# Designing an antibody Fv against an HTH cro/C1-type domain

The target was an HTH cro/C1-type domain-containing protein from Gammaproteobacteria.

Target sequence: MNEIAEVLGKKIKLLRIEKDFTQLDLSFNAGINRTYLGKIERGEVNLTIDKLNNIANALGCKPSDILAAVGM

Starting Fv, numbered sequentially along each chain: VH: EVQLVESGGGLVQPGGSLRLSCAASGFTLSSSFIHWVRQAPGKGLEWVAGIYPKRSFTYYADSVKGRFTISADTSKNTAYLQMNSLRAEDTAVYYCARLDLDLPWTFDYWGQGTLVTVSS VL: DIQMTQSPSSLSASVGDRVTITCRASQFDPDTYVAWYQQKPGKAPKLLIYGTSNLQSGVPSRFSGSGSGTDFTLTISSLQPEDFATYYCQQHNGNIYTFGQGTKVEIK

The predicted pose of the binder on its target:
């Protein structure tokens, strides 16, 4: 739980930074509350499949690209 | 004072095109979010499209996707809705509305609307 | 694809009445916040409640919002003459915004 959430959150943050997105930019584009995105990136919440898909779309990638960080 | 003024509405035939404008004052469009919400006569509110001008992110309701294009000219502090392939069901008062930066899912300021009528 | 269903579609009430309007989302979303708007004939909508339960600045305290999950409520504790209007709830999902169909509050 905690380890998986931390790996996914770190990957999301890295992809966001590569796009030169602020948390506001990503949260708006993904349709996610900005505070909740902060928790996601810090691994403090379990990311739902719906939110993962929205984040991936906002980052211009597939959910599988983010999930690859887990178990890689 | 925050103000939004819509213009460009009118009568157009089915299949026609029309461009709506939303002139903003009292805030900078480049640091805000602008949406279009329409209301058919005697009906409820329907979200149409939104733009985040800082990043040029655009979003559309399924009912208008492929036919409508939202854009912004930050130098004129104005957002636009280009409406193509218009249908009778697009007849509505079109409002532009600002999305609150502190609560980005809430429309805190609205214009008074511009009427679009699609009829033969 | 989340739909918002308001209940009732219309109601008649007297000044001083307590009025409750409900809004139901078709799907649960843990990140859901609901806004409530008031619209008078020929006027643009006006924001009343944001973030499900927060009162917008300048809105009288007789308005309140509550709810969680899929069920959300707007309450007017003591209806005033200026409150006869149509009320809309609104939510979002992935940058898609959905309004309820509206509730018309009329004088009895």
């Amino acid at each position: 739980m905690n380890e998986i959430a931390e790996v996914l959150g770190k990957k999301i943050k890295l992809l966001r930074i590569e796009k030169d997105f602020t948390q506001l930019d990503l949260s708006f584009n993904a349709g996610i509350n900005r505070t909740y995105l902060g928790k996601i990136e810090r691994g403090e919440v379990n990311l739902t499949i719906d939110k993962l898909n929205n984040i991936a779309n906002a980052l211009g990638c597939k959910p599988s690209d983010i999930l690859a960080a887990v178990g890689m | 004072e925050v103000q939004l003024v819509e213009s460009g509405g009118g009568l157009v035939q089915p299949g026609g095109s029309l461009r709506l404008s939303c002139a903003a004052s009292g805030f900078t469009l480049s640091s805000s979010f602008i949406h279009w919400v329409r209301q058919a006569p005697g009906k409820g509110l329907e979200w149409v499209a939104g733009i985040y001008p800082k990043r040029s992110f655009t979003y559309y309701a399924d009912s208008v996707k492929g036919r409508f294009t939202i854009s912004a000219d930050t130098s004129k502090n104005t957002a636009y809705l280009q409406m193509n392939s218009l249908r009778a069901e697009d007849t509505a008062v079109y409002y532009c509305a600002r999305l609150d930066l502190d609560l980005p899912w809430t429309f805190d300021y609205w214009g008074q609307g511009t009427l679009v009528t699609v009829s033969s | 694809d989340i739909q918002m269903t308001q209940s009732p579609s219309s109601l008649s009430a007297s000044v001083g009445d307590r009025v409750t309007i409900t809004c139901r989302a078709s799907q649960f979303d843990p990140d859901t916040y609901v806004a409530w708007y008031q619209q008078k004939p020929g006027k643009a909508p006006k924001l009343l409640i944001y973030g499900t339960s927060n009162l917008q600045s300048g809105v009288p305290s007789r308005f309140s919002g509550s709810g969680s999950g899929t069920d959300f409520t707007l309450t007017i504790s003591s209806l005033q003459p200026e409150d006869f209007a149509t009320y809309y709830c609104q939510q979002h999902n992935g940058n898609i915004y959905t309004f309820g169909q509206g509730t018309k509050v009329e004088i009895k």

Every structure and outcome here reflects a computational prediction of the interface, not a laboratory measurement.

## The VL loops and their VH neighbours

In the first trial, VL G94→A made no predicted difference to binding. Glycine and alanine both only grazed target A30, G31 and N54 from CDR-L3, so the added methyl apparently found little to grip. VH L99 stopped packing on target F28, and the starting design remained the current lead.

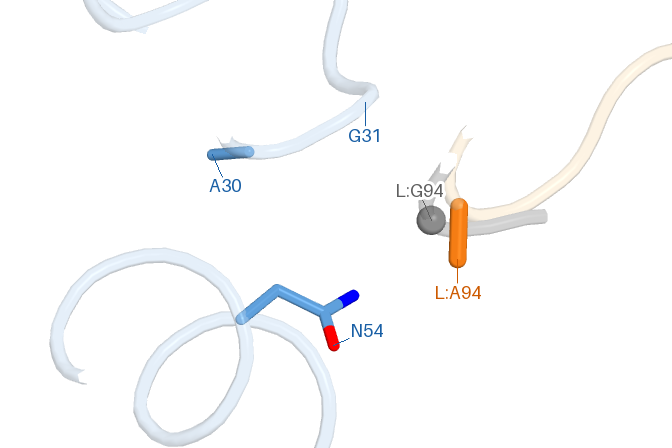
VL G94→A near target A30, G31 and N54, with the old side chain gray, the new one orange and the target's residues blue. Only one of the repeated predictions is pictured each time, with dashes for its possible hydrogen bonds; the description keeps to bonds found in a majority of the models.

With VH Y59→F and VL H92→Y together, predicted binding deteriorated relative to the current lead. VH Y59 in CDR-H2 had hydrogen-bonded to target N29, while VL H92 in CDR-L3 had brushed target G31. Phenylalanine lacks the hydroxyl for that bond and tyrosine is bulkier than histidine, but the variant could not be placed confidently, so the cause stayed open. Both replacements were dropped.

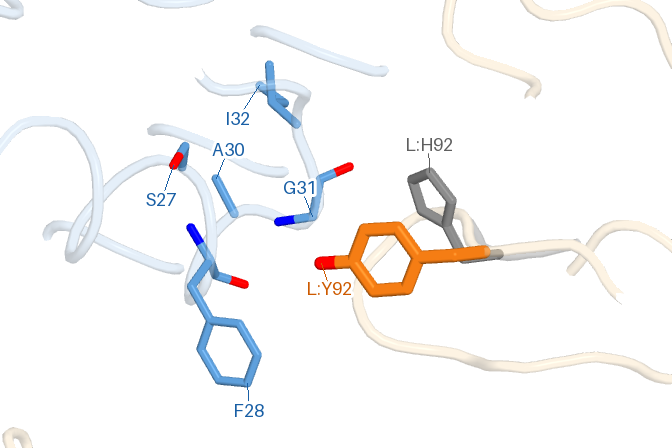
VL H92→Y beside target S27, F28 and A30–I32, with the variant laid onto the earlier design's pose.

The binder bearing VH L29→I and VL T52→S was predicted to engage the target about as tightly as the current lead. These conservative replacements, in CDR-H1 and CDR-L2, sat at positions with no consistent target contact before or after. Elsewhere, the VH L101 backbone gained a hydrogen bond to target R34, and VH K54 lost its salt bridge to target D25. The lead was unchanged.

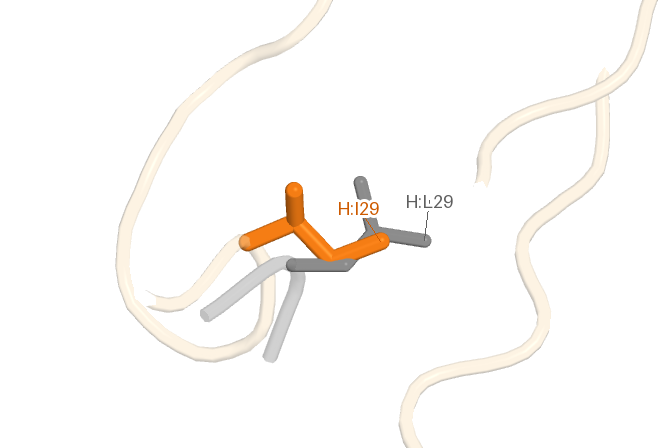
VH L29→I, with no target residue close enough to draw.

## Around target F28 and N29

VH F33→S probably made a better binder, by the model's estimate. Serine still packed on target F28 from CDR-H1, as phenylalanine had, and VH F57 now reached that ring too. The smaller side chain may have let the neighbouring loop settle around F28. This variant became the current lead.

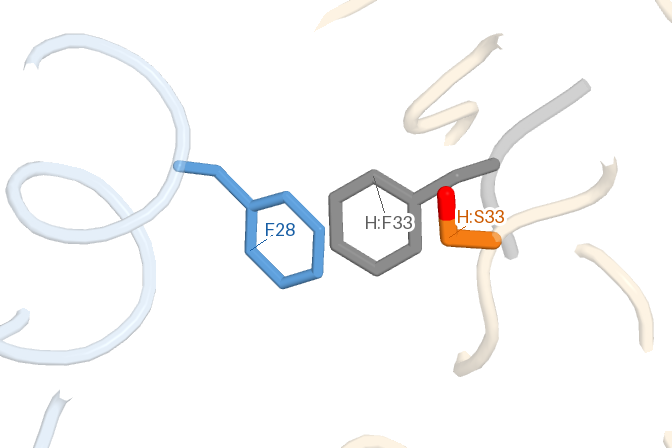
VH F33→S beside target F28.

Modeling suggested that, upon VH S33→F and VH F57→W, the binder lost affinity. VH S33 had rested on target F28, and VH F57 in CDR-H2 on target F21, F28 and N29. No reliable pose emerged for the variant. Enlarging both side chains may have crowded the site, but the pair also undid the previous gain, so tryptophan could not be judged separately. Neither was kept.

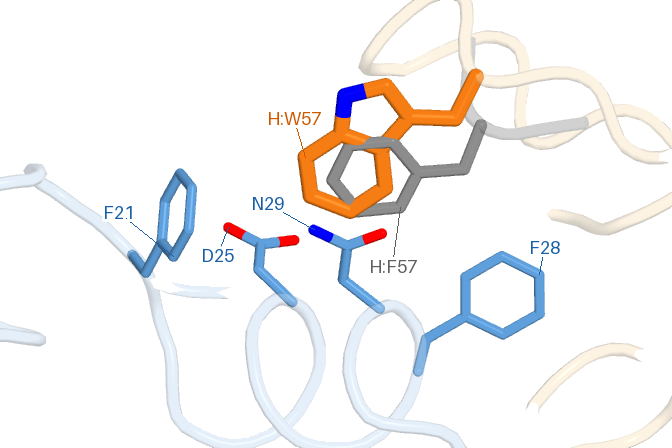
VH F57→W among target F21, D25, F28 and N29.

With VH D102→N and VL N95→H, the binder likely ranked above the current lead in predicted binding. In CDR-H3, neutralizing VH D102 reduced a salt bridge with target R34 to a glancing contact. In CDR-L3, VL N95 had by now only skimmed target F28–G31, whereas histidine packed on N29. VH F57 eased off target F28, and VH W105 lost its packing on target N33. The histidine ring may have outweighed these losses, though neither replacement was isolated. Both were carried forward.

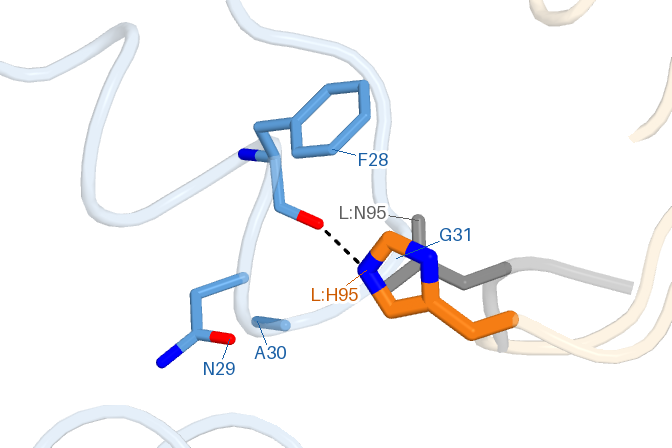
VL N95→H beside target F28, N29, A30 and G31.

VH F57→L with VL H95→Q was predicted to make the binder bind worse. Leucine packed on target F28 and N29 but missed F21, and glutamine traded histidine's packing on N29 for a hydrogen bond to its backbone. VH Y59 switched its hydrogen bond from target N29 to the F28 backbone, and CDR-H3 contacts shifted too. Losing either ring could have been responsible, and the lead stood.

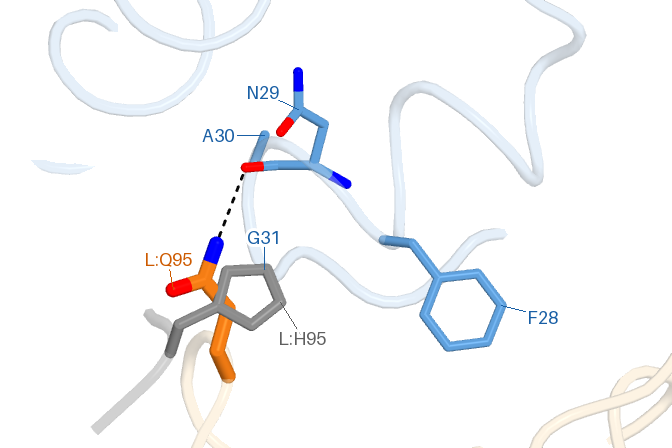
VL H95→Q beside target F28, N29, A30 and G31.

## CDR-H3 near target N33

After VH P104→G, computed binding declined relative to the current lead. Both residues made only slight contact with target N33, and VH W105 even gained packing on target S27, so the contacts did not explain the loss. Proline may have held the loop in a shape that flexible glycine could not maintain. It was retained.

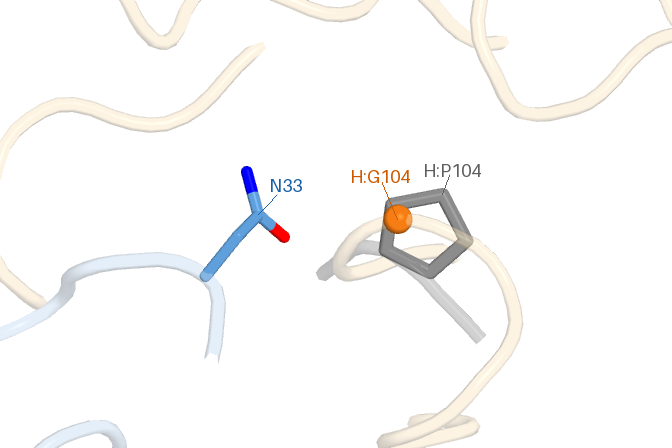
VH P104→G near target N33.

## CDR-H2 and the surface around target D25

The binder bearing VH F57→E was predicted to engage the target far less tightly than the current lead. Glutamate packed on target F28, abandoning phenylalanine's contacts with F21 and N29. VH S33 lost its packing on F28, VH Y52 its packing on target D25, and VH Y59 its hydrogen bond to N29, although VL H92 gained one to target N33. A carboxylate probably suited neither the aromatic surface nor the nearby acidic D25, and it was discarded.

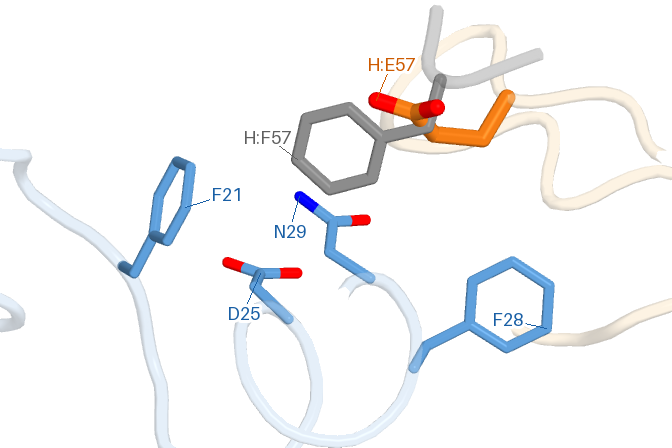
VH F57→E among target F21, D25, F28 and N29.

VH Y52→N probably gave a much worse binder, according to the prediction. Tyrosine had packed on target D25 and F28 while hydrogen-bonding to D25. Asparagine kept only the F28 contact, and VH R55 also stopped packing on D25. The shorter side chain seemed unable to reach the carboxylate, so tyrosine stayed.

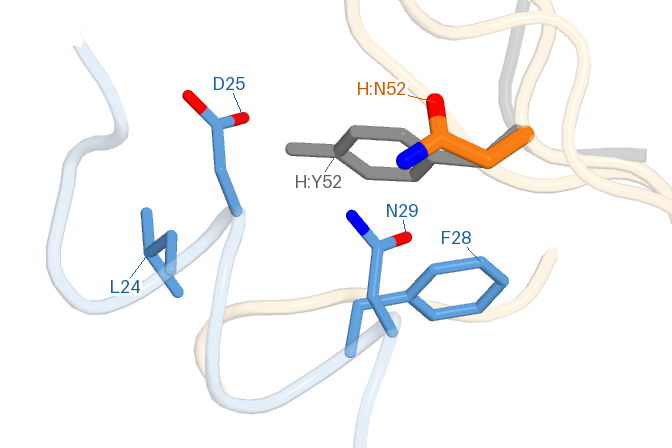
VH Y52→N among target L24, D25, F28 and N29.

Modeling suggested that VH Y52→G with VL H95→S cost the binder a great deal of affinity. The pair removed the tyrosine that had held target D25 and F28 and the histidine ring that had covered target N29, leaving no trustworthy pose. The previous trial made the missing tyrosine a plausible cause, though serine may have contributed. The lead was unchanged.

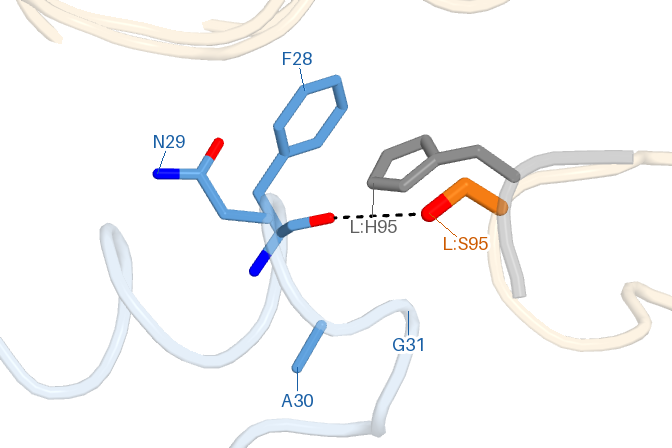
VL H95→S beside target F28, N29, A30 and G31.

With VH R55→Y and VL H95→N, the binder likely fell below the current lead in predicted binding. Like arginine, tyrosine hydrogen-bonded to the target D20 backbone and packed on F21 and D25, but it offered D25 a neutral hydrogen bond in place of a salt bridge. Asparagine bonded to the target N29 backbone without histidine's packing. Either the lost charge or the lost packing could have mattered, and both replacements were dropped.

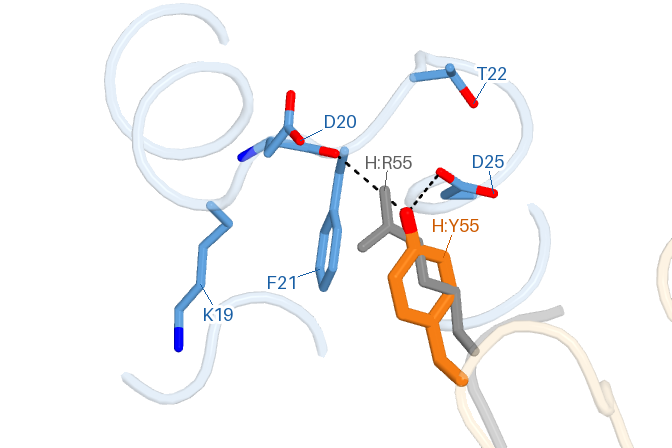
VH R55→Y beside target K19–T22 and D25.

VH R55→D with VH L99→I was predicted to weaken binding. Aspartate gave up arginine's contacts with target D20, F21 and D25 and merely brushed N29, while isoleucine in CDR-H3 lost leucine's faint contact with target F28. VH Y52 let go of D25 and VH S33 of F28, although VL D31 gained a salt bridge to target K51. Repulsion from the acidic patch was plausible, but isoleucine's share was unknown. Neither was kept.

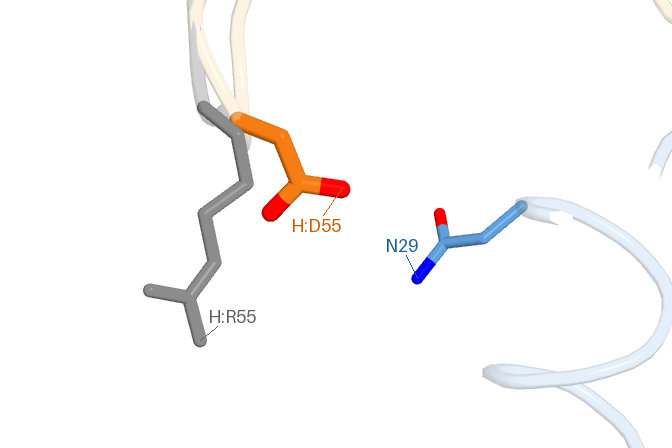
VH R55→D near target N29, with the old binder laid onto the new pose.

## The loops flanking target F28

With VH L99→Q, predicted binding persisted essentially unchanged. Glutamine packed on target F28, which leucine had only grazed. The extra contact brought no evident benefit, perhaps because it was offset by the cost of shielding a polar amide from water. The current lead kept leucine.

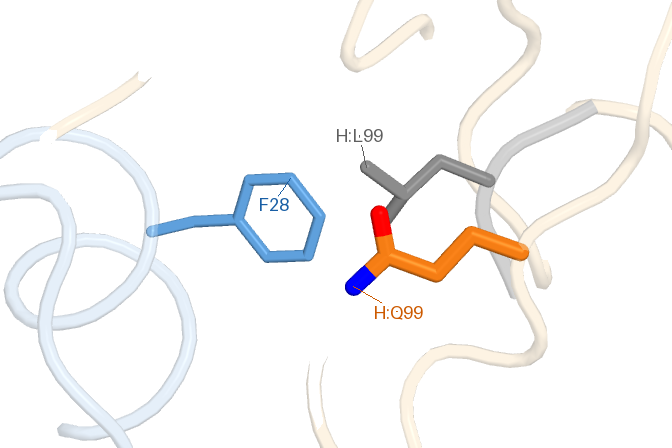
VH L99→Q beside target F28.

The binder bearing VH W105→R was predicted to engage the target more tightly than the current lead. Tryptophan had packed on target F28, G31 and I32 from CDR-H3 and hydrogen-bonded to N33. Arginine still packed on F28 and G31, bonded to N33 through its own backbone, and added hydrogen bonds to the target backbone at S27, F28 and I32. Its guanidinium probably suited the carbonyls exposed where the helix ends. VH Y52 also gained packing on target L24, while VL Y33 lost its packing on N33. This variant became the current lead.

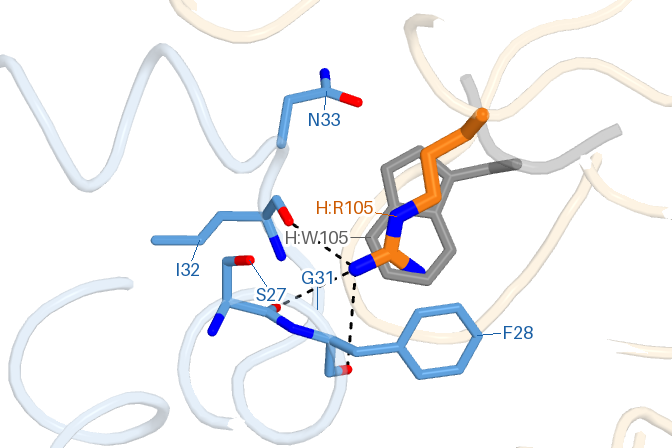
VH W105→R beside target S27, F28, G31, I32 and N33.

VH Y52→W probably made a far worse binder, in the model's view. Tryptophan preserved the packing on target L24, D25 and F28 but lost the hydrogen bond to D25. New packing by VH F57 and L99 on F28, and by VL H95 on target A30, did not compensate. As with asparagine, the result suggested that this position needed a well-placed hydroxyl on a ring of the right size. Tyrosine stayed.

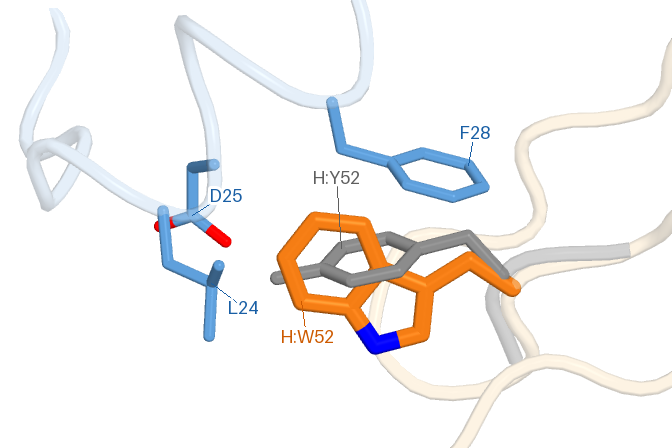
VH Y52→W beside target L24, D25 and F28.

## What the target wants

The best design overall carried VH F33→S, D102→N and W105→R with VL N95→H. It was predicted to bind far better than the starting Fv, with moderate confidence in the modelled interface.

Final sequence: VH: EVQLVESGGGLVQPGGSLRLSCAASGFTLSSSSIHWVRQAPGKGLEWVAGIYPKRSFTYYADSVKGRFTISADTSKNTAYLQMNSLRAEDTAVYYCARLDLNLPRTFDYWGQGTLVTVSS VL: DIQMTQSPSSLSASVGDRVTITCRASQFDPDTYVAWYQQKPGKAPKLLIYGTSNLQSGVPSRFSGSGSGTDFTLTISSLQPEDFATYYCQQHNGHIYTFGQGTKVEIK

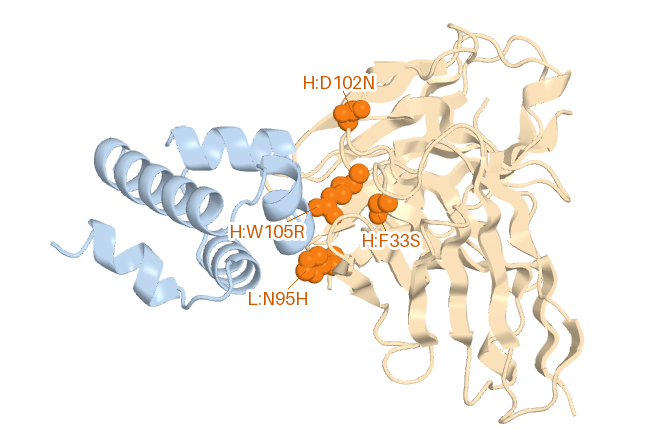
The whole final complex, with the target pale blue, the binder pale orange and side chains that differ from the start as orange spheres.

The predictions favored a binder built around target D25, F28 and N29. The clearest preferences were for tyrosine at VH 52, bonding to D25 while packing on F28, and for a small serine at VH 33. They also favored arginine at VH 105, facing the target backbone from S27 to I32, and proline at VH 104, presumably for loop shape.

Phenylalanine was preferred at VH 57, over target F21 and N29. Paired replacements gave more tentative support to VH R55 against D25, and to VH Y59 and VL H95 against N29. VH K54 paired with target D25, VL D29 with target K51, and VL D31 lay against target I32, N33 and Y36, but these binder positions were never varied.

The predictions argued against acidic side chains near target D25 and against shrinking or enlarging VH Y52. Extra packing on target F28 was not enough by itself to improve predicted binding.